# Fitting a nanobody to chorismate mutase

How do you grip a surface where greasy side chains sit right beside charged ones? That was the problem at this site on chorismate mutase, where helices and loops mix leucine and isoleucine with arginine and acidic residues. A binder had to cover the hydrocarbon without stranding a charge.

The target sequence: MIAIRGAITVNVDSKEAILEGTELMLRTIIEENNLNDDEIISIVFSATKDLTQIYPAVAARNLGITCASLLCVQEMYVAESLAKCLRILMHVEKNLLQKDIKHVYLRDAKILRPDLTKKG

The starting nanobody: DVQLVESGGGLVNPGGSLRLSCAASGRTFSERAYGWFRQAPGKEREFVVAILPTGITYDAVSLEGRFTISRDNAKNTVYLQINSLRPEDTAVYYCASTSETRRIRLRNEEVYDYWGQGTLVTVSS

Co-folded model of the target and the binder:
Amino acid sequence: MIAIRGAITVNVDSKEAILEGTELMLRTIIEENNLNDDEIISIVFSATKDLTQIYPAVAARNLGITCASLLCVQEMYVAESLAKCLRILMHVEKNLLQKDIKHVYLRDAKILRPDLTKKG
Amino acid sequence: DVQLVESGGGLVNPGGSLRLSCAASGRTFSERAYGWFRQAPGKEREFVVAILPTGITYDAVSLEGRFTISRDNAKNTVYLQINSLRPEDTAVYYCASTSETRRIRLRNEEVYDYWGQGTLVTVSS
């Protein structure tokens, strides 16, 4: 069992922005790690409290993710932390080496783990 | 039984644009999803973009939105618009058809049961 992390920011608290950002993050994780639907065991989504218009998990359903268990939570508030931030923790059953896992940090979320984004 | 014929390939300059066409036979065109795949010399065939009967699309993130699929149900034709062409886009481009309805599955070539012969796009270096 392998765990993959993702994060992205959106510009505005709207259904459209939350879904678009979550979908981009999910697609990027799936494509960079070559994942199939049945390999994804669970996805925990978090959103900062300034994102209120829709559950990010709706983006996973819109992509046709049917096997994974989905949970949405509110990100713990921390003063002066990154705003309008969507995160995921994805658990995967696939024959992957831990060193070959590609975590995904997009847009302003790149500041969270610049050493882990797209190596090279 | 579906037959797919691609056309529109050719030689283009870097930064240019090109539109490929895929003519599909059969009365079930409007009920099927279509995808574009490509195979560069010496490489495995890779997913480019796909479209559901509903018009909803799914594209490869690595291609940075430069590839746009559309469909014309009246003409039984699928199009691939390729913008900002780069030398690494040189490949044979294939049109394919499937009854799959889930977007995430459309990137998997195993779900496609009908394939065209391909059309060559060459981007000069």

Every structure and outcome here was computed from models of the complex, and none was measured. Numbering runs sequentially along each chain, without an antibody scheme. All swaps were in the binder, each trial building on the best design so far.

## Trial 1: histidine in place of Arg102, lysine in place of Arg107

In CDR3, Arg102 formed a salt bridge with the target's Asp37 and touched Gly64 and Thr66. Arg107 lay against target Ile30 and hydrogen-bonded to the Leu35 backbone. The modelled interface held about level, and neither swap was kept. Lysine reproduced Arg107's contacts, while histidine lost the salt bridge, suggesting that bridge was dispensable.

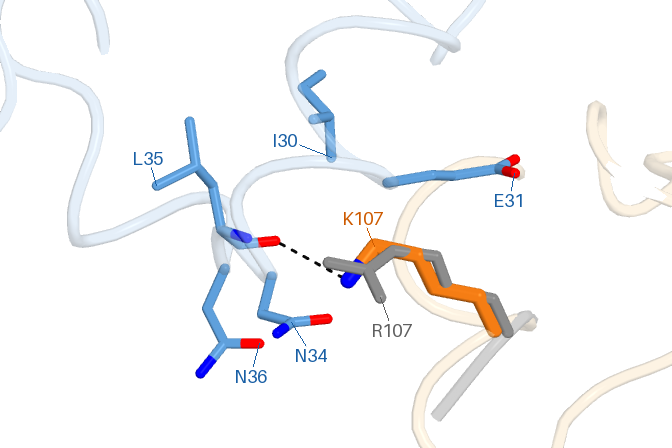
Lysine in place of Arg107 near target Ile30 and Leu35, with the old side chain gray, the new one orange and target residues blue. The close-ups each come from a single predicted structure, whose polar contacts are dashed; a bond that most other predictions lack is treated as absent in the text.

## Trial 2: arginine in place of Tyr58, leucine in place of Arg103, serine in place of Asn108

Tyr58, in CDR2, rested on the target's Arg27 and Leu63. In CDR3, Arg103 paired with target Glu23 and touched Leu63, while Asn108 grazed Asn36. The modelled interface deteriorated sharply. No reliable placement emerged, so blame could not be assigned to any one swap.

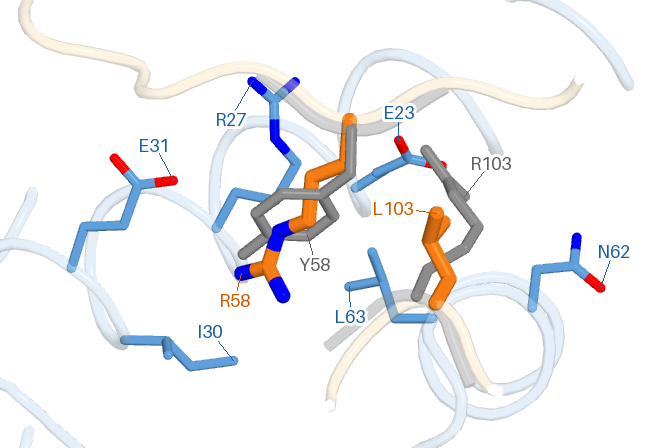
Arginine at 58 and leucine at 103, laid onto the earlier pose near target Glu23, Arg27 and Leu63.

## Trial 3: alanine in place of Asp113

This CDR3 aspartate had no lasting contact with the target. With alanine there, the modelled interface deteriorated severely, and the binder's position became uncertain. Contacts could not explain this; perhaps the aspartate supported the loop's shape.

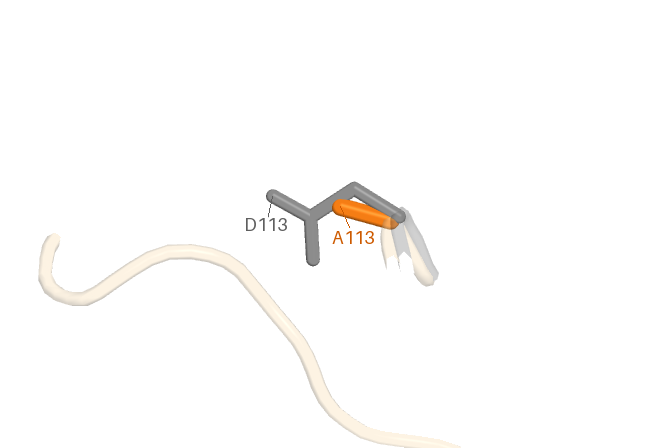
Alanine in place of Asp113, laid onto the earlier pose, with no target residue nearby.

## Trial 4: glutamine in place of Arg107

Here Arg107, the partner of target Ile30 and Leu35, changed alone. The modelled interface deteriorated. Glutamine only brushed those residues. Arginine and lysine probably suited the spot because a long stem could cover Ile30 while a positive tip reached the backbone carbonyl.

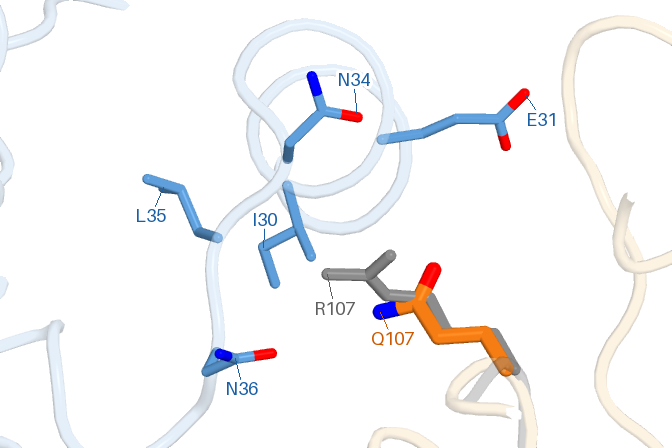
Glutamine in place of Arg107, beside target Ile30 and Leu35.

## Trial 5: serine in place of Arg102, histidine in place of Arg103

These neighbouring arginines bridged to the target's Asp37 and Glu23, respectively. A large deterioration of the modelled interface followed, leaving no trustworthy arrangement. Both swaps removed length and charge, and their effects could not be separated.

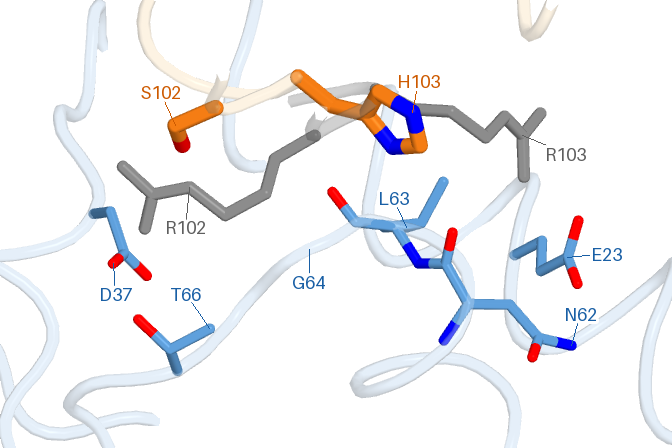
Serine at 102 and histidine at 103, near target Glu23, Asp37 and Leu63.

## Trial 6: asparagine in place of Asp59, glycine in place of Arg107

Asp59, in CDR2, held the target's Arg27 through a salt bridge and a backbone hydrogen bond; Arg107 met Ile30 and Leu35. The modelled interface deteriorated. Asparagine kept only the backbone bond, and glycine made no lasting contact. The glutamine result made position 107 the likelier culprit.

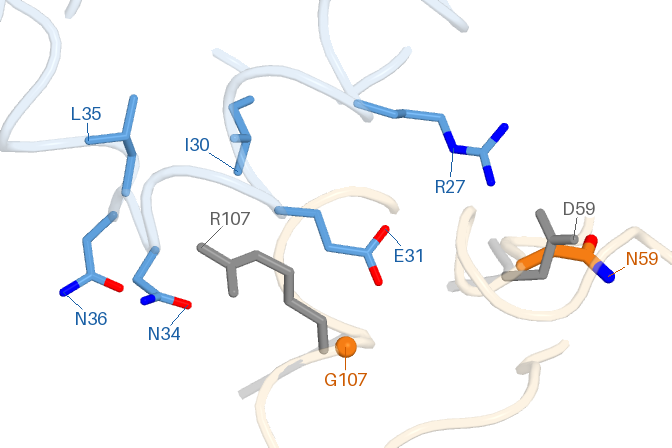
Asparagine at 59 and glycine at 107, near target Arg27, Ile30 and Leu35.

## Trial 7: leucine in place of Arg103, asparagine in place of Arg107

Arg103 reached target Glu23 and Leu63, and Arg107 reached Ile30 and Leu35. The modelled interface deteriorated badly, with no dependable pose. Asparagine is shorter even than glutamine and plausibly fell short, though its effect was not isolated.

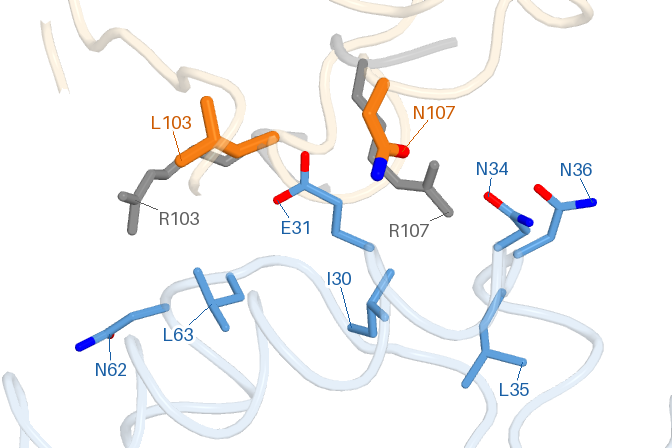
Leucine at 103 and asparagine at 107, near target Ile30, Leu35 and Leu63.

## Trial 8: tryptophan in place of Tyr58, arginine in place of Asp59, asparagine in place of Arg103

Tyr58 and Asp59 both engaged target Arg27, while Arg103 met Glu23 and Leu63. Together the swaps made the modelled interface deteriorate. Tryptophan added contacts with target Ile30 and Glu31, but the salt bridges to Arg27 and Glu23 vanished, and Asn103 merely skimmed Leu63. Those losses may have outweighed the gain.

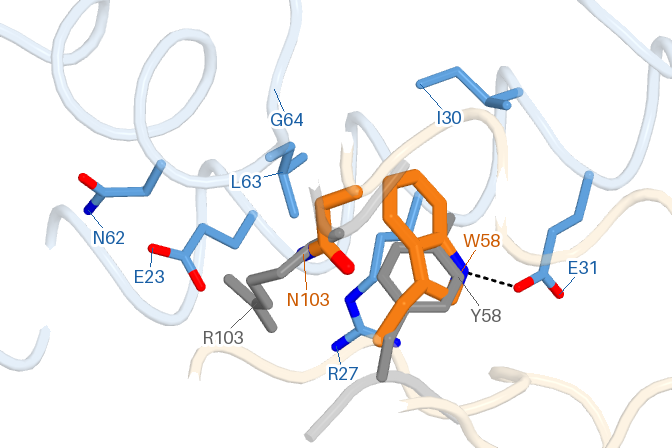
Tryptophan at 58 and asparagine at 103, near target Arg27, Ile30, Glu31 and Leu63.

## Trial 9: tryptophan in place of Tyr58, asparagine in place of Asp59, arginine in place of Asn108

Tyr58 covered target Arg27 and Leu63, Asp59 paired with Arg27, and Asn108 hardly reached Asn36. The modelled interface improved, making this the best design so far. Tryptophan's broader ring also covered target Ile30 and hydrogen-bonded to Glu31, while Arg108 bonded to Asn34 and Asn36. Either could have offset the salt bridge lost at 59.

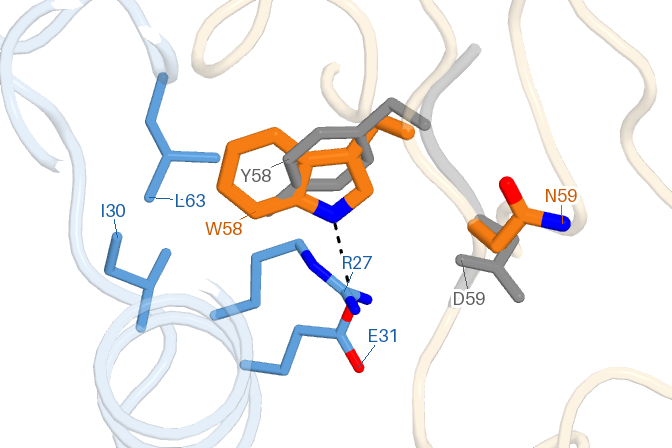
Tryptophan at 58 and asparagine at 59, against target Arg27, Ile30, Glu31 and Leu63.

## Trial 10: lysine in place of Arg102, valine in place of Ile104

Arg102 bonded to target Asp37 and Thr66. Ile104, in CDR3, nestled among target Ile30, Asp37, Gly64 and Ile65, bonding backbone to backbone with Leu63. The modelled interface was essentially unchanged, and the swaps were dropped. Lysine preserved Arg102's bonds, and valine kept the backbone bond and touched Ile30, Asp37 and Leu63. Similar chemistry apparently sufficed.

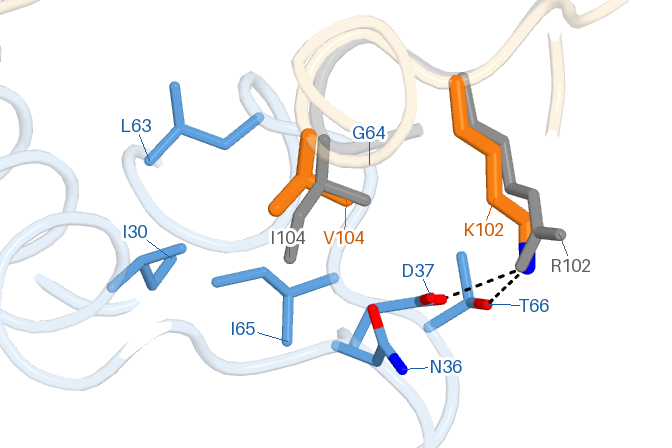
Lysine at 102 and valine at 104, near target Ile30, Asp37, Leu63 and Thr66.

## Trial 11: proline in place of Arg103, leucine in place of Ile104, tyrosine in place of Arg107

Arg103 met target Glu23, Asn62 and Leu63, close to the like-charged Arg27. Ile104 and Arg107 shared target Ile30. The modelled interface deteriorated steeply, and no convincing complex emerged. Proline might have distorted the backbone beside Leu63, but either companion swap could also have been responsible.

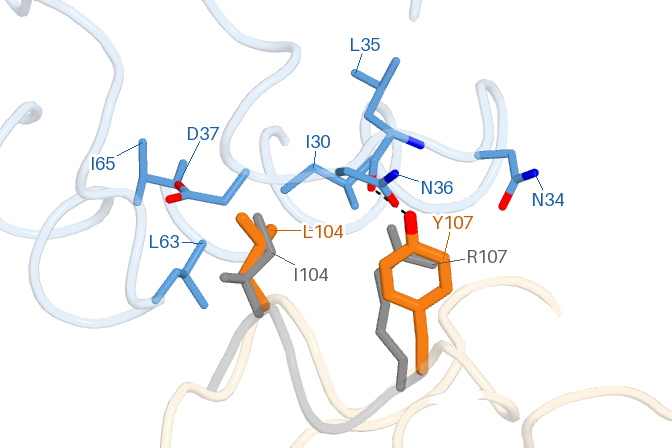
Leucine at 104 and tyrosine at 107, near target Ile30, Leu35 and Leu63.

## Trial 12: arginine in place of Trp58, lysine in place of Arg102, phenylalanine in place of Arg103

Trp58 covered target Arg27, Ile30 and Leu63, while the arginines bridged to Asp37 and Glu23. The modelled interface came out about even, so nothing was kept. The binder shifted: Arg58 bonded to the target's Leu35 backbone, Lys102 touched Leu63 and Gly64, and Phe103 took over tryptophan's patch. One ring seemingly stood in for another.

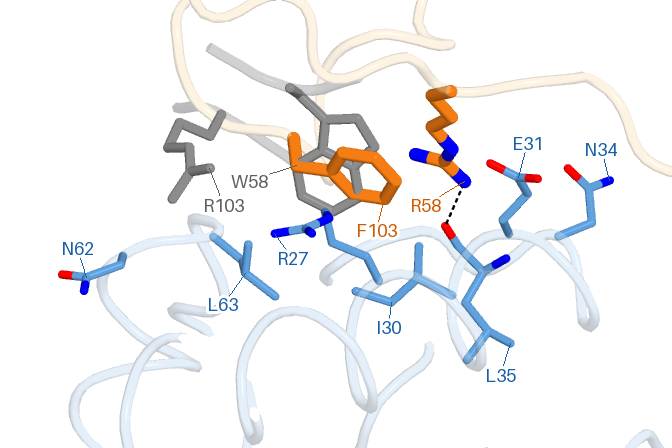
Arginine at 58 and phenylalanine at 103, near target Arg27, Ile30, Leu35 and Leu63.

## Trial 13: aspartate in place of Asn59, leucine in place of Arg103, serine in place of Val111

Asn59 had a backbone bond to target Arg27, Arg103 met Glu23, Asn62 and Leu63, and Val111 in CDR3 had no regular partner. The modelled interface improved, and all three swaps were carried forward.

Aspartate restored the salt bridge to Arg27. Leucine kept only the Leu63 contact, Ser111 gained none, and Arg102 lost its bridge to Asp37. Removing a positive charge near Arg27 may have helped, although leucine at 103 had also featured in trials 2 and 7, so context evidently mattered.

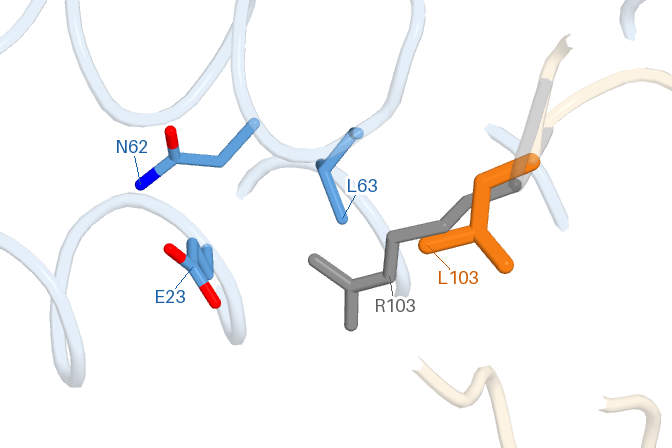
Leucine in place of Arg103, near target Glu23, Asn62 and Leu63.

## Trial 14: serine in place of Ala33, serine in place of Thr98

Neither Ala33 in CDR1 nor Thr98 in CDR3 consistently touched the target. The modelled interface improved, and both serines stayed. They made no lasting contacts themselves, but the binder's Arg105 now leaned on target Asp37, possibly through a subtle adjustment of the loop.

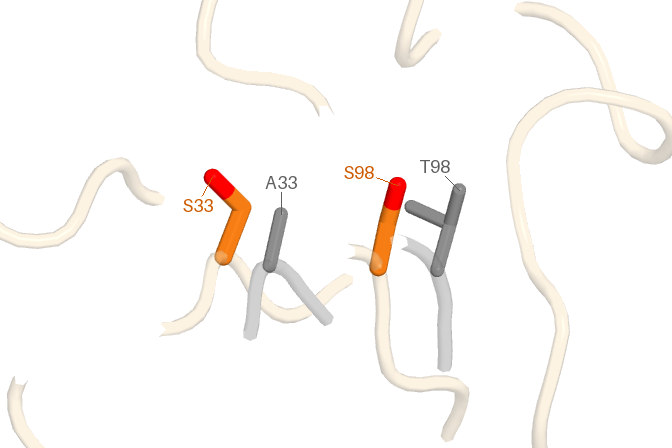
Serines in place of Ala33 and Thr98, with no target residue nearby.

## Trial 15: tryptophan in place of Leu103, valine in place of Ile104, tyrosine in place of Arg108

Leu103 and Ile104 engaged target Leu63, and Arg108 lay along Asn36. The modelled interface deteriorated drastically, leaving the pose unresolved. Since valine had been tolerated earlier, suspicion fell more on the bulky rings.

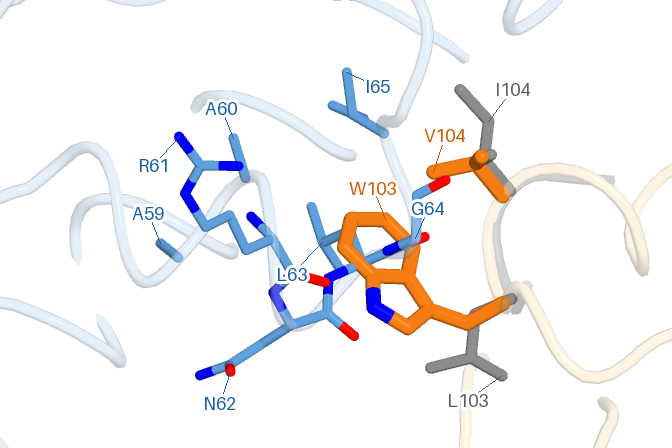
Tryptophan at 103 and valine at 104, laid onto the earlier pose near target Asn62, Leu63 and Ile65.

## Trial 16: serine in place of Asp59, tyrosine in place of Ile104, lysine in place of Arg105

Asp59 and Arg105 formed salt bridges with target Arg27 and Asp37, respectively, and Ile104 sat against Ile30 and Ile65. Here the modelled interface deteriorated greatly, with no credible placement. Tyrosine may have been too large for isoleucine's niche, though the other swaps clouded that reading.

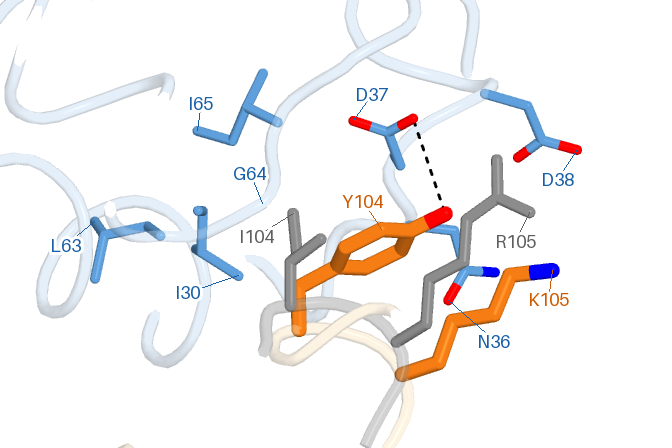
Tyrosine at 104 and lysine at 105, near target Ile30, Asp37 and Ile65.

## Trial 17: serine in place of Ile56

Ile56, in CDR2, had no persistent target contact. The modelled interface improved, and the swap was kept. Serine made no lasting contact either, though the binder's Ile104 regained its touch on target Gly64. The contacts offered little explanation.

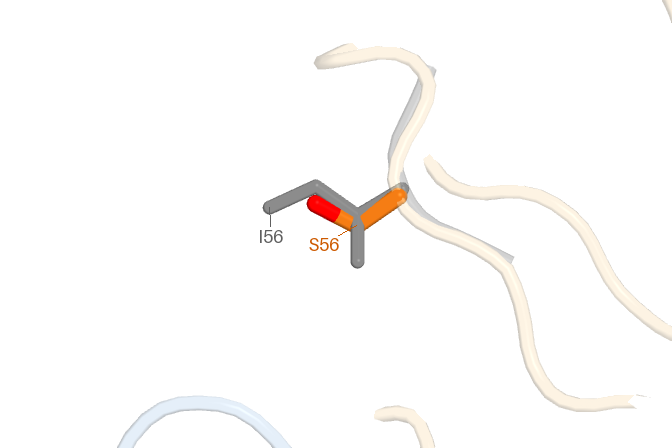
Serine in place of Ile56, with no target residue nearby.

## What this target wants

That last variant was the best overall, with a confidently modelled interface predicted to be far better than the starting one. It carried Trp58, Leu103, Arg108 and serines at 33, 56, 98 and 111, with Asp59 restored.

The final sequence: DVQLVESGGGLVNPGGSLRLSCAASGRTFSERSYGWFRQAPGKEREFVVAILPTGSTWDAVSLEGRFTISRDNAKNTVYLQINSLRPEDTAVYYCASSSETRLIRLRREESYDYWGQGTLVTVSS

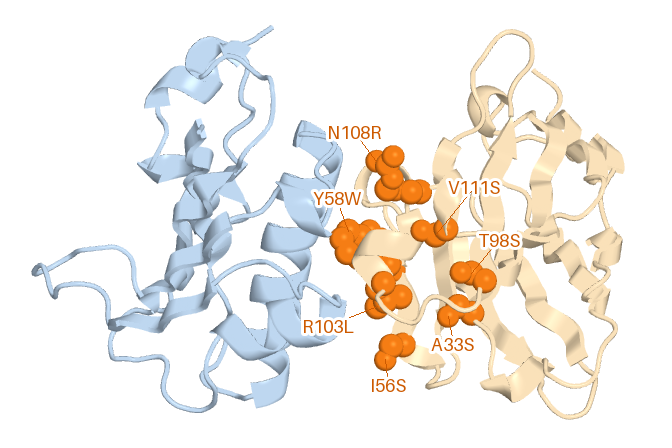
The final complex, target pale blue and binder pale orange, with side chains that differ from the start as orange spheres.

The predictions favor a broad aromatic ring at binder position 58 over target Arg27, Ile30 and Leu63, with aspartate at 59 pairing with Arg27 and the framework's Val61 against Leu24, Arg27 and Glu31. In CDR3, they favor leucine at 103 and a compact branched residue at 104, both bonding to the target's Leu63 backbone. They also favor a long, positive side chain at 107 for target Ile30 and Leu35, with arginines at 105 and 108 facing Asp37 and Asn36. Position 102 appeared more forgiving.

The clearest things to avoid, on these predictions, are a shorter, neutral residue at 107 and the loss of Asp113. Large rings at 104 or 108 and proline at 103 were suspect too, though tested only alongside other swaps.